# Reading a helical minibinder against CEBPZ opposite strand, one mutation at a time

The target is CEBPZ opposite strand, from a sequence assigned to the jawed vertebrates; the stretch used here may be a single domain of the protein. The binder is a minibinder of 71 residues. Every complex described here is a computational model, and every statement about binding is a prediction drawn from such models, not a laboratory measurement.

Target sequence: MSPRPLEPLAKRLLKGVIALELAGVFGAYALFHKMNNSQDFRNTMNKRFPSVLEVYYQSNEWAGIYGIRERDHQAWSAKQE

Starting binder sequence: NNNQHKAQEIFIAIFLLELTKLIVEVLRRIKSRVEEDDDDDEDVVEEIEEIIRIQEAINEELEDILRRLRQ

Backbone model:
Amino acid sequence: MSPRPLEPLAKRLLKGVIALELAGVFGAYALFHKMNNSQDFRNTMNKRFPSVLEVYYQSNEWAGIYGIRERDHQAWSAKQE
Amino acid sequence: NNNQHKAQEIFIAIFLLELTKLIVEVLRRIKSRVEEDDDDDEDVVEEIEEIIRIQEAINEELEDILRRLRQ
Repeated sequence: MSPRPLEPLAKRLLKGVIALELAGVFGAYALFHKMNNSQDFRNTMNKRFPSVLEVYYQSNEWAGIYGIRERDHQAWSAKQE
Repeated sequence: NNNQHKAQEIFIAIFLLELTKLIVEVLRRIKSRVEEDDDDDEDVVEEIEEIIRIQEAINEELEDILRRLRQ
């Protein structure tokens, strides 16, 4: 019995999944870097993708890095006035 | 700086965990559509299920990584 090759649809799905996961890793790396280095970018994320910013805050807090959330809140509250 | 690397690893792991959950949901939808369309698609359905099982195993590994990083 010869091995059965993947069907064309399944092969395309597998390639797509792998590409998406690789893009996800590189994207998450770049995204963390930008959020880590720019309060203005975090403000944009707060408006556009607040759940991603929440994960950023939680990831830092899990690692023992505190204060970023509070400093951002103070800075953004002052801007509204 | 060890804490900054840890924070980055946690962020990437959570992001990838959410991405792989979404991928499984999409793959299940595609599987269902294939099951509805054609009598000759049993092999394709099984191959999609194998991809889903691999993604679910990746999810379990990511959850294990996150559990270790929280300790």

The starting binder was a pair of helices joined by a very acidic loop. Helix 1 did most of the work. Near its beginning, the binder's Ala7, Ile10, Phe11 and Ile14 lay against a target surface that included Phe32, Val55, Ser59, Trp62 and Ala63. Phe11 was the most deeply engaged, surrounded by the target's Ala28, Leu31, Phe32, Met35, Val52, Val55 and Tyr56, while its backbone hydrogen-bonded to Ser59. Further along, the binder's Leu19, Ile23, Leu27 and Ile30 followed a target helix through Glu21, Leu20, Val17 and Leu13.

Helix 2 added a thinner layer. Its Glu47, Ile48, Ile51 and Gln55 met the target's Ala10, Leu13, Leu14 and Val17, and Gln55 also hydrogen-bonded to Glu21. Near the binder's C-terminus, Arg70 rested on Trp62. This design was the first reference.

## R70I

Arg70 sits at the end of helix 2, where its long, charged side chain lay against the target's Trp62. The mutation replaced it with isoleucine. The interaction between the target and the R70I mutant was predicted to benefit, and the mutation was carried forward into a new reference. Ile70 still contacted Trp62. The likely reason is polarity: a hydrophobic side chain suits the face of a large aromatic residue better than a charged one that prefers water.

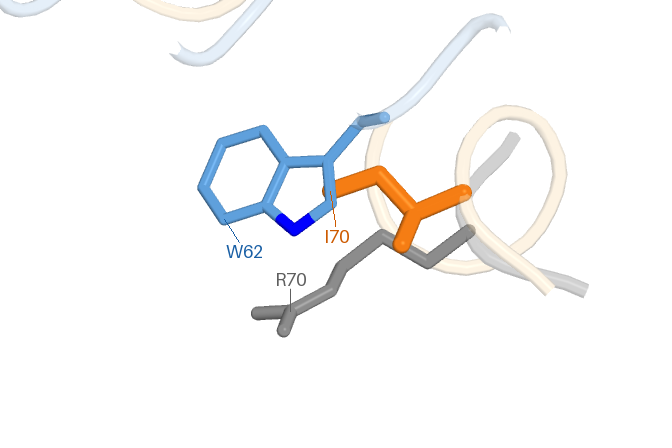
Close-up of R70I beside the target's Trp62, with the old side chain in gray, the new one in orange and the target residue in blue. Only one of the repeated predictions is pictured each time, with dashes for its possible hydrogen bonds; the text counts only contacts that most of the models share.

## Q8A

Gln8, early in helix 1, touched the target's Tyr29 and Phe32. Alanine cut the side chain back to a single methyl group. For Q8A against the target, the prediction was no real effect, so the reference stayed as it was. Ala8 kept its contact with Phe32 but lost Tyr29. The glutamine's extra reach probably contributed little here.

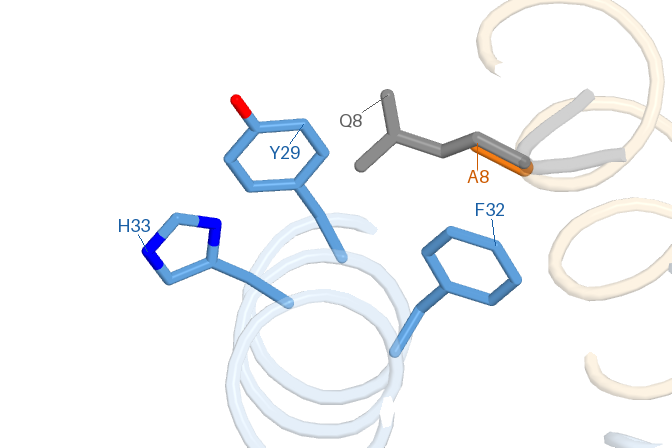
Close-up of Q8A, with the target's Tyr29, Phe32 and His33 drawn.

## E50Q/Q55E

Both mutations were in helix 2. Glu50 made no lasting contact with the target, whereas Gln55 rested on Val17 and hydrogen-bonded to Glu21. The pair exchanged an acid for an amide at one position and the reverse at the other. It seemed, from the prediction, that the mutant would bind about as strongly as the reference, which was kept. Gln50 remained free of the target. Glu55 still lay on Val17, but the hydrogen bond was gone and its negative charge now sat close to that of Glu21. That repulsion would be expected to cost something, yet the contacts do not show what, if anything, offset it.

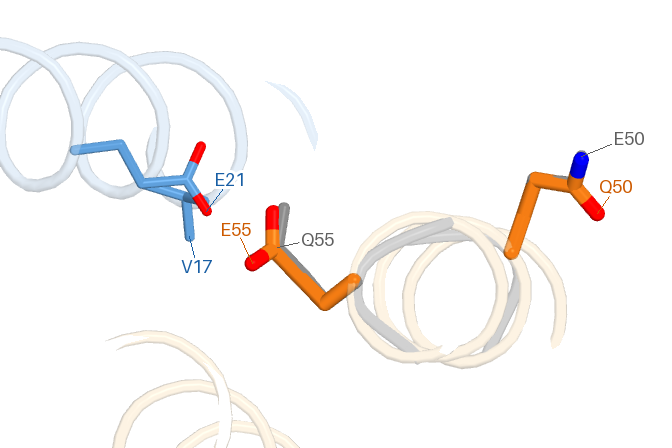
Close-up of Q55E and E50Q, with the target's Val17 and Glu21 drawn.

## F15L/L19M

These two helix 1 residues face the target's helix. Phe15 touched Ala28, and Leu19 lay against Leu20 and Glu21. F15L/L19M was predicted to leave affinity for the target much as it was, and neither mutation was kept. Leu15 held on to Ala28, while Met19 kept both of its neighbors and reached Gly24 as well. All the side chains involved are hydrophobic, which may be why the exchange was tolerated.

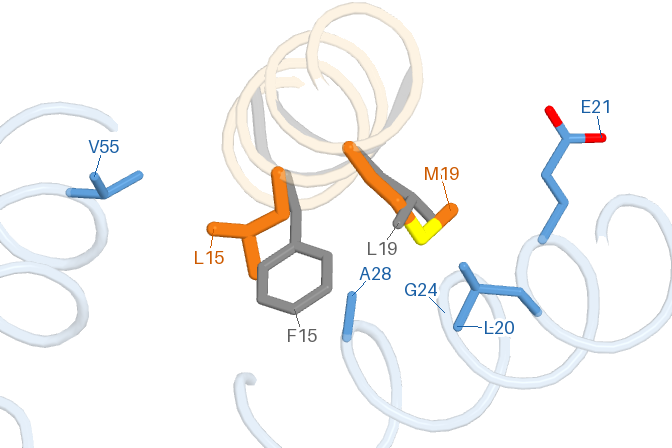
Close-up of L19M and F15L, with the target's Leu20, Glu21, Gly24, Ala28 and Val55 drawn.

## D38P/I70L

Asp38 lies in the loop, away from the target. Ile70, inherited from the reference, rested on Trp62. By the model's reckoning, the D38P/I70L mutant was about as good a binder as the reference, which did not change. Pro38 made no contact, and Leu70 sat on Trp62 just as isoleucine had. Leucine and isoleucine are similar in size and equally greasy, so Trp62 probably offers little to tell them apart.

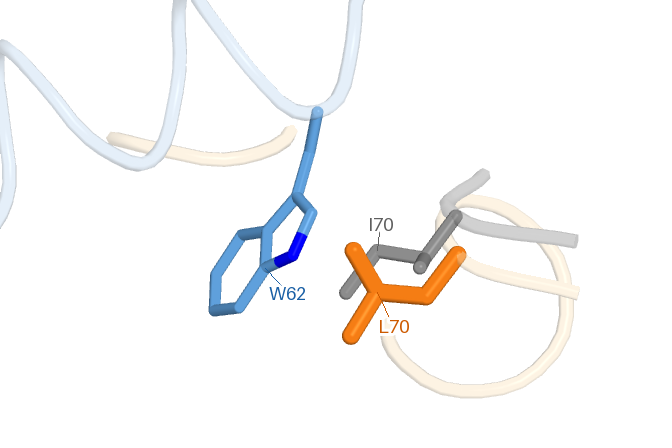
Close-up of I70L, with the target's Trp62 drawn.

## Q55E

Here the helix 2 mutation was made alone, again replacing the glutamine that touched Val17 and hydrogen-bonded to Glu21. Carrying Q55E, the binder was predicted to form an interaction that roughly matched that of the reference, and Gln55 was retained. Glu55 kept Val17, lost the hydrogen bond and placed like charge near Glu21. The position therefore appears to accept either side chain, perhaps because the contact with Val17 survives in both.

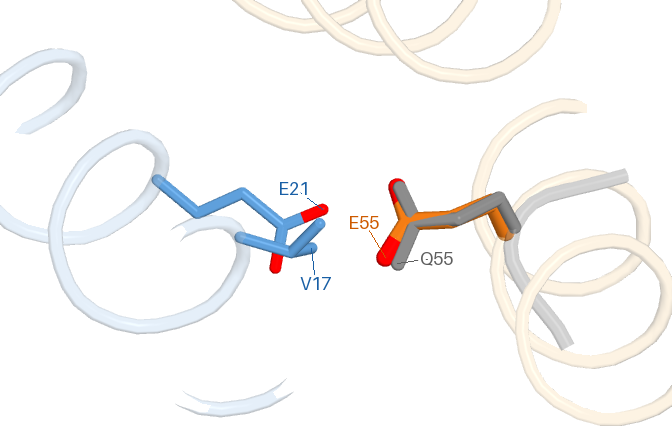
Close-up of Q55E, with the target's Val17 and Glu21 drawn.

## I30F/I70D

Ile30, toward the end of helix 1, touched the target's Leu13, and Ile70 rested on Trp62. The interaction between the target and the I30F/I70D mutant was predicted to suffer badly, and the reference stood. Phe30 lost its hold on Leu13. Around it, Leu27 let go of Val17 and Ile48 of Leu13, though Ile51 picked up Leu13. Asp70 stayed on Trp62 and even gained a hydrogen bond to it. A charged residue against an aromatic one and a bulkier ring at position 30 are both plausible causes, and this pair cannot separate them.

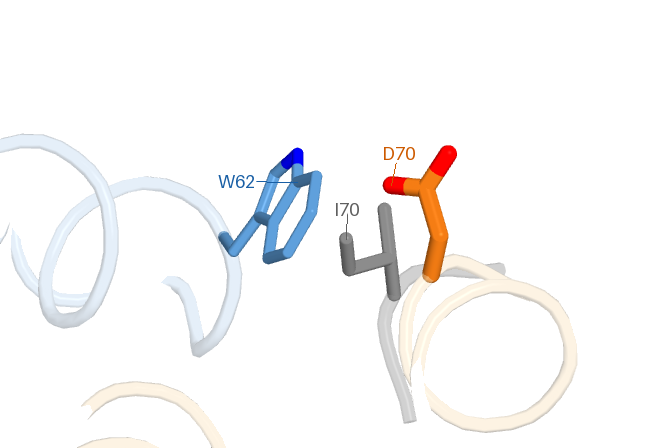
Close-up of I70D, with the target's Trp62 drawn.

## L16A/D39L

Leu16 of helix 1 lay on the target's Val25, while Asp39 sat in the loop without touching the target. For L16A/D39L, the predicted verdict was no clear effect, and the reference was kept. Ala16 was too short to maintain the contact with Val25, and Leu39 made none of its own. Nearby, Val52 lost Phe11 but gained Phe15. Leu16 is probably a peripheral contact, though a small compensation from D39L cannot be excluded.

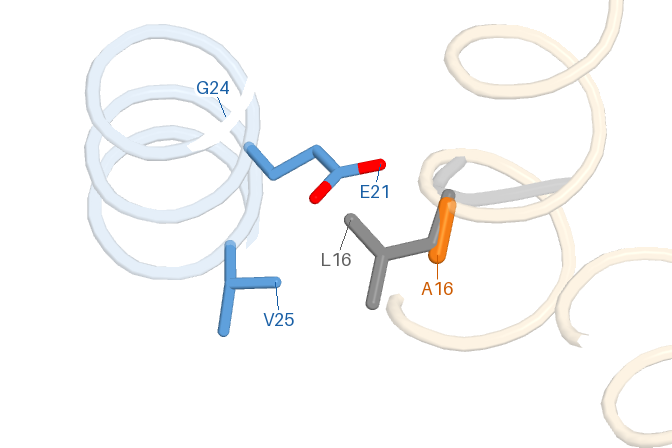
Close-up of L16A, with the target's Glu21, Gly24 and Val25 drawn.

## E46R

Glu46, near the start of helix 2, had no contact with the target, and this mutation reversed its charge. It seemed from the model that the E46R mutant would bind about as strongly as the reference, which remained in place. Arg46 also stayed clear of the target. With nothing in reach, even a full change of charge had little to act on.

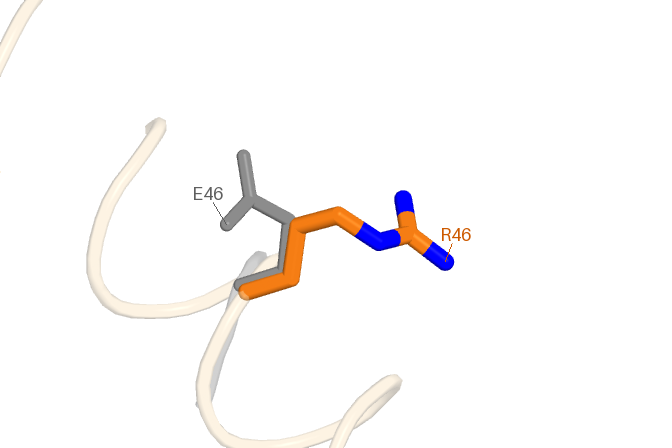
Close-up of E46R, with no target residue close enough to be drawn.

## V34G

Val34, at the far end of helix 1, only grazed the target's Leu9. Glycine removed its side chain altogether. V34G was predicted to weaken affinity for the target, and the valine was retained. Gly34 had no contact, and Leu27, well back along the same helix, lost Val17. Losing a hydrophobic side chain is the simplest explanation, although the slight original contact with Leu9 hardly accounts for the result by itself.

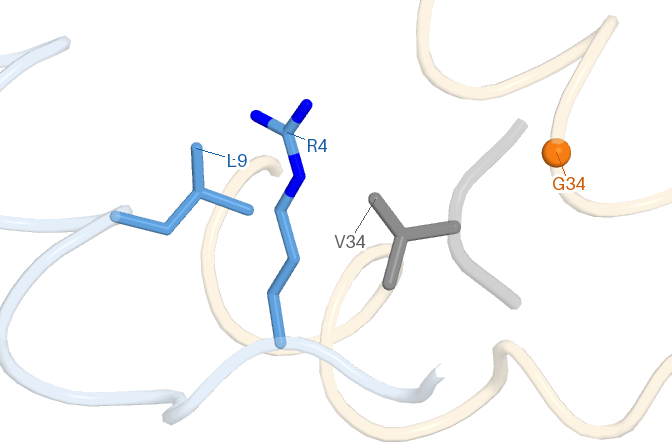
Close-up of V34G, with the target's Arg4 and Leu9 drawn.

## L19F

Leu19, in the middle of helix 1, rested against the target's Leu20 and Glu21. By the model's reckoning, the L19F mutant was a weaker binder than the reference, so leucine stayed. Phe19 actually touched more of the target, adding Gly24 to the two original neighbors, but Ile23 lost its contact with Leu20. The larger ring may have crowded this stretch, whereas the slimmer methionine tried earlier, alongside F15L, had been tolerated.

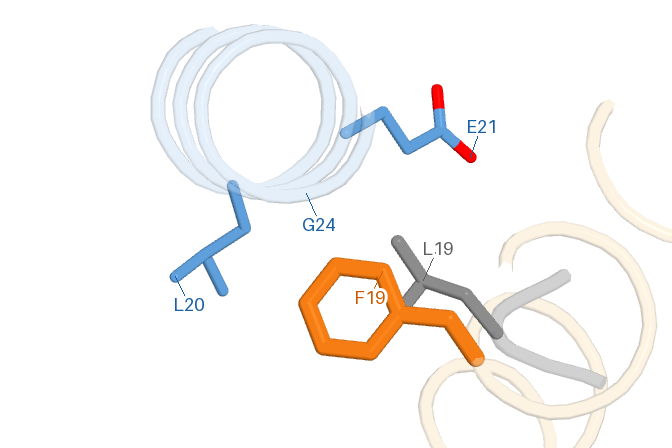
Close-up of L19F, with the target's Leu20, Glu21 and Gly24 drawn.

## Q4N/D39E

Gln4, near the N-terminus in helix 1, skimmed the target's Phe32, Asn36 and Ile65. Asp39 was the loop residue that stood clear of the target. Carrying Q4N/D39E, the binder was predicted to form an interaction on a par with that of the reference, which was left unchanged. Asn4 made the same light contacts, and Glu39 made none. Both mutations preserved the chemical character of the original residue, which fits the flat result.

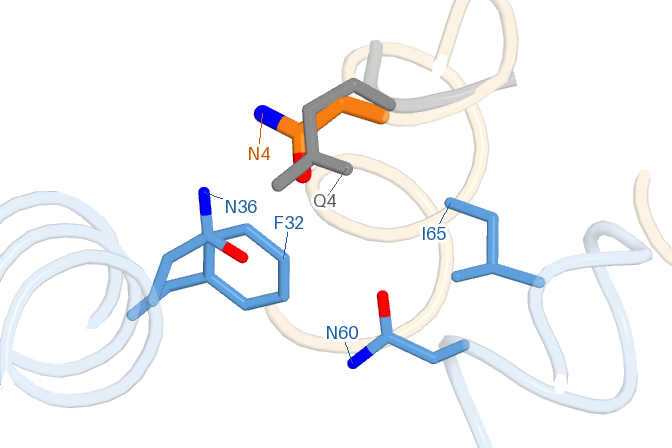
Close-up of Q4N, with the target's Phe32, Asn36, Asn60 and Ile65 drawn.

## F15Y/D41A

Phe15 touched the target's Ala28 from helix 1, and Asp41 was a loop residue without a contact. The interaction between the target and the F15Y/D41A mutant was predicted to be essentially unaffected, and neither mutation was adopted. Tyr15 made only a glancing contact with Ala28, and Ala41 made none. Elsewhere, Asp43 formed a salt bridge with Arg4 while Phe11 lost Val52. Tyrosine keeps the aromatic ring of phenylalanine, which may explain why the change was tolerated.

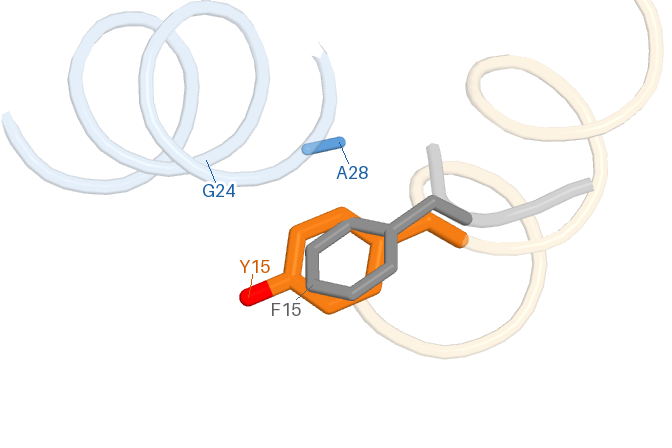
Close-up of F15Y, with the target's Gly24 and Ala28 drawn.

## D39Y/Q55Y

Asp39 was again the loop residue away from the target, and Gln55 again contacted Val17 and hydrogen-bonded to Glu21. For D39Y/Q55Y against the target, the prediction was unfavorable, and the reference held. Tyr39 touched nothing on the target. Tyr55 lay on both Val17 and Glu21 but lost the hydrogen bond. Thr20 gained one to Glu21, Leu27 lost Val17, and Asp41 came near the like-charged Glu7. The bulk of Tyr55 may have disturbed the packing around Val17, but the two mutations were not tested separately.

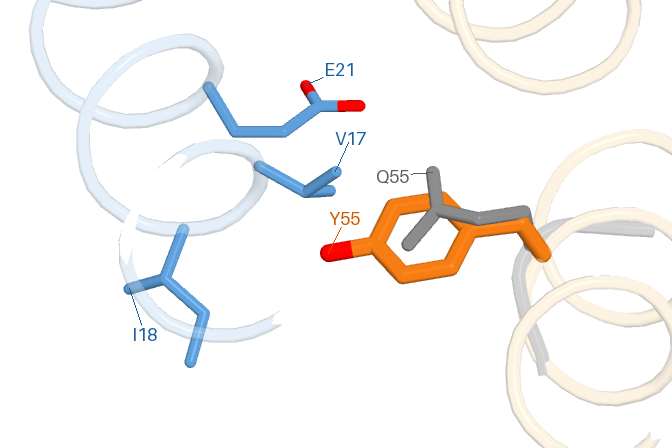
Close-up of Q55Y, with the target's Val17, Ile18 and Glu21 drawn.

## E47Q/Q55E

Glu47, early in helix 2, touched the target's Ala10. Gln55 made its usual contact with Val17 and hydrogen bond to Glu21. It seemed, on the model's prediction, that the E47Q/Q55E mutant would bind more strongly than the reference, and both mutations were carried forward.

The Gln47 side chain hydrogen-bonded to the backbone of Pro5 and Glu7 and lay against Leu6 and Ala10. Glu55 kept Val17, with its charge close to Glu21. In addition, Gln4 settled on Ile65, and Asp43 formed a salt bridge with Arg4 despite the nearby charge of Glu7. Since Q55E alone had made little difference, E47Q is the likelier source of the gain, perhaps because it removes a negative charge near Glu7. It was not tested alone, however, so a joint effect remains possible.

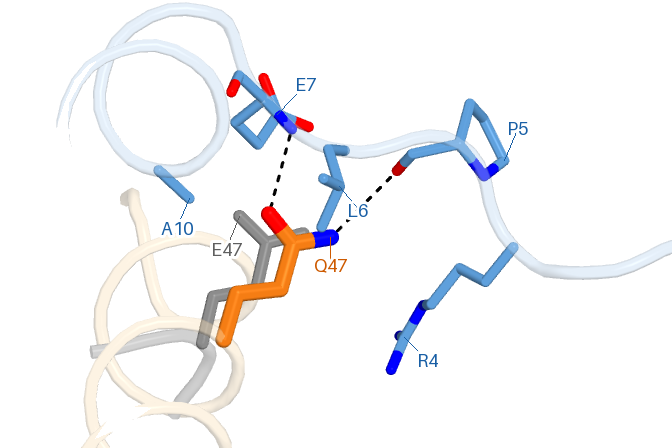
Close-up of E47Q, with the target's Arg4, Pro5, Leu6, Glu7 and Ala10 drawn.

## Q8A/V26T

Gln8 touched Tyr29 and Phe32, as before, and Val26 of helix 1 had no contact with the target. Q8A/V26T was predicted to leave affinity for the target about where it stood, and the reference was retained. Ala8 again kept Phe32 and lost Tyr29, while Thr26 remained out of contact. The result agrees with Q8A alone and suggests that trimming this glutamine costs little.

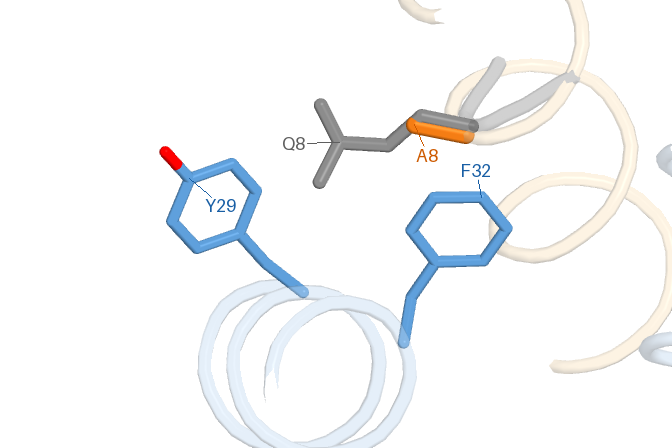
Close-up of Q8A, with the target's Tyr29 and Phe32 drawn.

## E50Q/E61G

Glu50 and Glu61 both belong to helix 2, and neither contacted the target. By the model's reckoning, the E50Q/E61G mutant was about as good a binder as the reference, which did not change. Neither new residue reached the target. The salt bridge between Asp43 and Arg4 disappeared, yet the prediction barely moved, so that pairing is probably not essential.

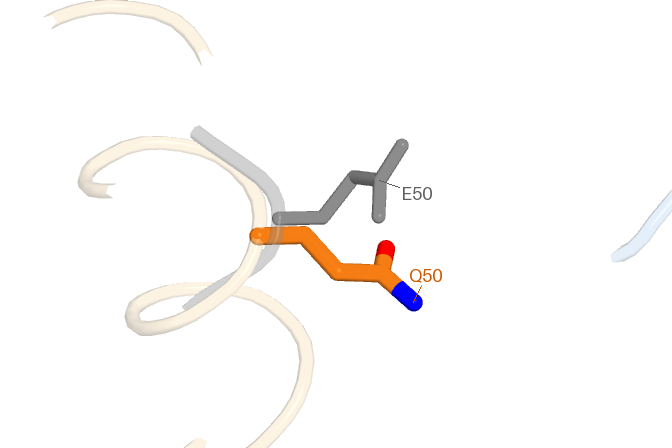
Close-up of E50Q, with no target residue close enough to be drawn.

## E9M/E49Q

Glu9 in helix 1 and Glu49 in helix 2 were likewise out of contact with the target. Carrying E9M/E49Q, the binder was predicted to form an interaction much like that of the reference, which was kept. Met9 and Gln49 also made no contact, although Phe15 gained Gly24. Removing negative charge where the target is out of reach probably had little direct influence.

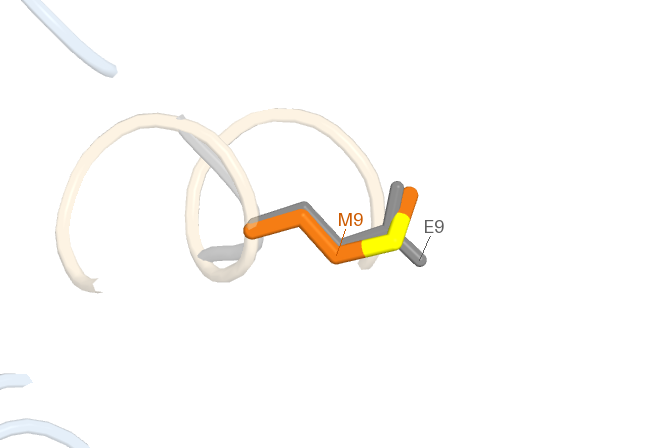
Close-up of E9M, with no target residue close enough to be drawn.

## L27K/I70E

Leu27 of helix 1 rested on the target's Leu13 and Val17, and Ile70 of helix 2 lay on Trp62. The interaction between the target and the L27K/I70E mutant was predicted to suffer severely, and the reference survived. The model could not place this mutant reliably, so its new contacts cannot be read. Putting charged side chains in two hydrophobic contacts is a reasonable explanation, but their separate shares are unknown.

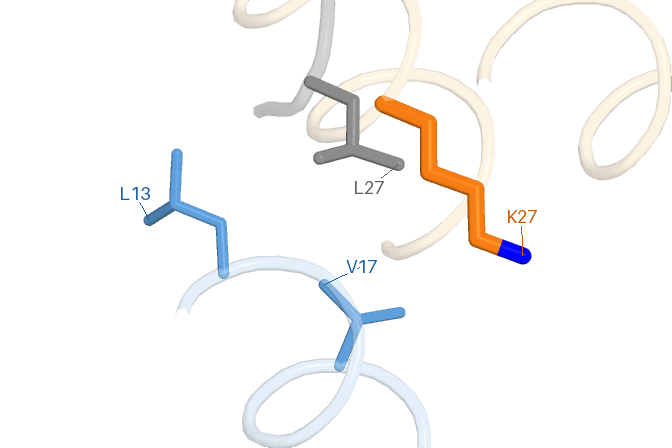
Close-up of L27K, with the target's Leu13 and Val17 drawn.

## The resulting design

The best design overall was the E47Q/Q55E mutant built on R70I. It therefore carried R70I, E47Q and Q55E, and was predicted to bind far better than the starting design, with a confidently modeled interface.

Final binder sequence: NNNQHKAQEIFIAIFLLELTKLIVEVLRRIKSRVEEDDDDDEDVVEQIEEIIRIEEAINEELEDILRRLIQ

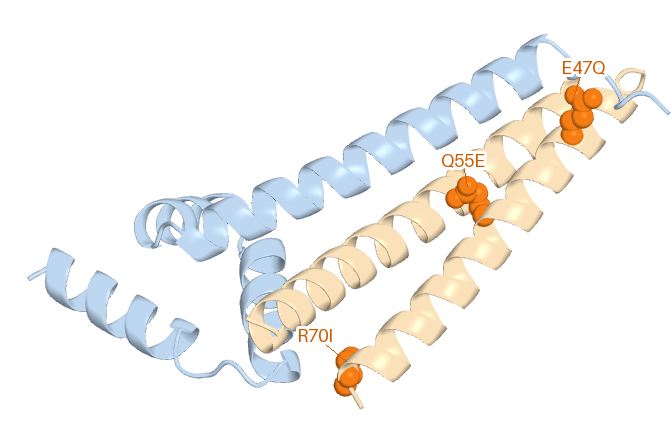
The whole final complex, with the target in pale blue, the binder in pale orange and the side chains that differ from the start as orange spheres.

## What this target wants from a binder

The predictions favor a continuous hydrophobic face along helix 1. Phe11 has the broadest contacts, in the pocket around Phe32, Val55 and Tyr56, and is best left alone, although that advice rests on the modeled contacts because it was never mutated. Leu27 and Ile30 meet Leu13, with Leu27 also on Val17. Lysine at 27 and phenylalanine at 30 both appeared in much weaker mutants, but each time with an acid at position 70. Position 19 favors leucine and seems to accept methionine, while phenylalanine was unfavorable. Val34 deserves to stay a valine rather than become glycine.

At position 70, Trp62 favors a hydrophobic side chain: isoleucine improved on arginine, and leucine did about as well. Aspartate and glutamate are best avoided there, with the caution that each was tested beside a second disruptive candidate.

Helix 2 offers a polar opportunity where the target's Pro5 and Glu7 expose their backbone. Glutamine at position 47 suits it, probably more than glutamate does, though its benefit was seen only together with Q55E. Position 55 accepts glutamine or glutamate beside Val17 and Glu21; tyrosine is a doubtful choice, having been tested only with D39Y.

Other positions are more forgiving. Gln8 can be cut to alanine, and changes at Phe15 and Leu16 were tolerated in the pairs tried. Residues that do not reach the target, such as Glu46 and Glu50, had little predicted influence and are better places to adjust other properties than to seek affinity. The broader lesson is to match greasy surface with greasy side chains of the right size, use polar groups where the target's backbone is open to them, and keep charge out of the hydrophobic contacts.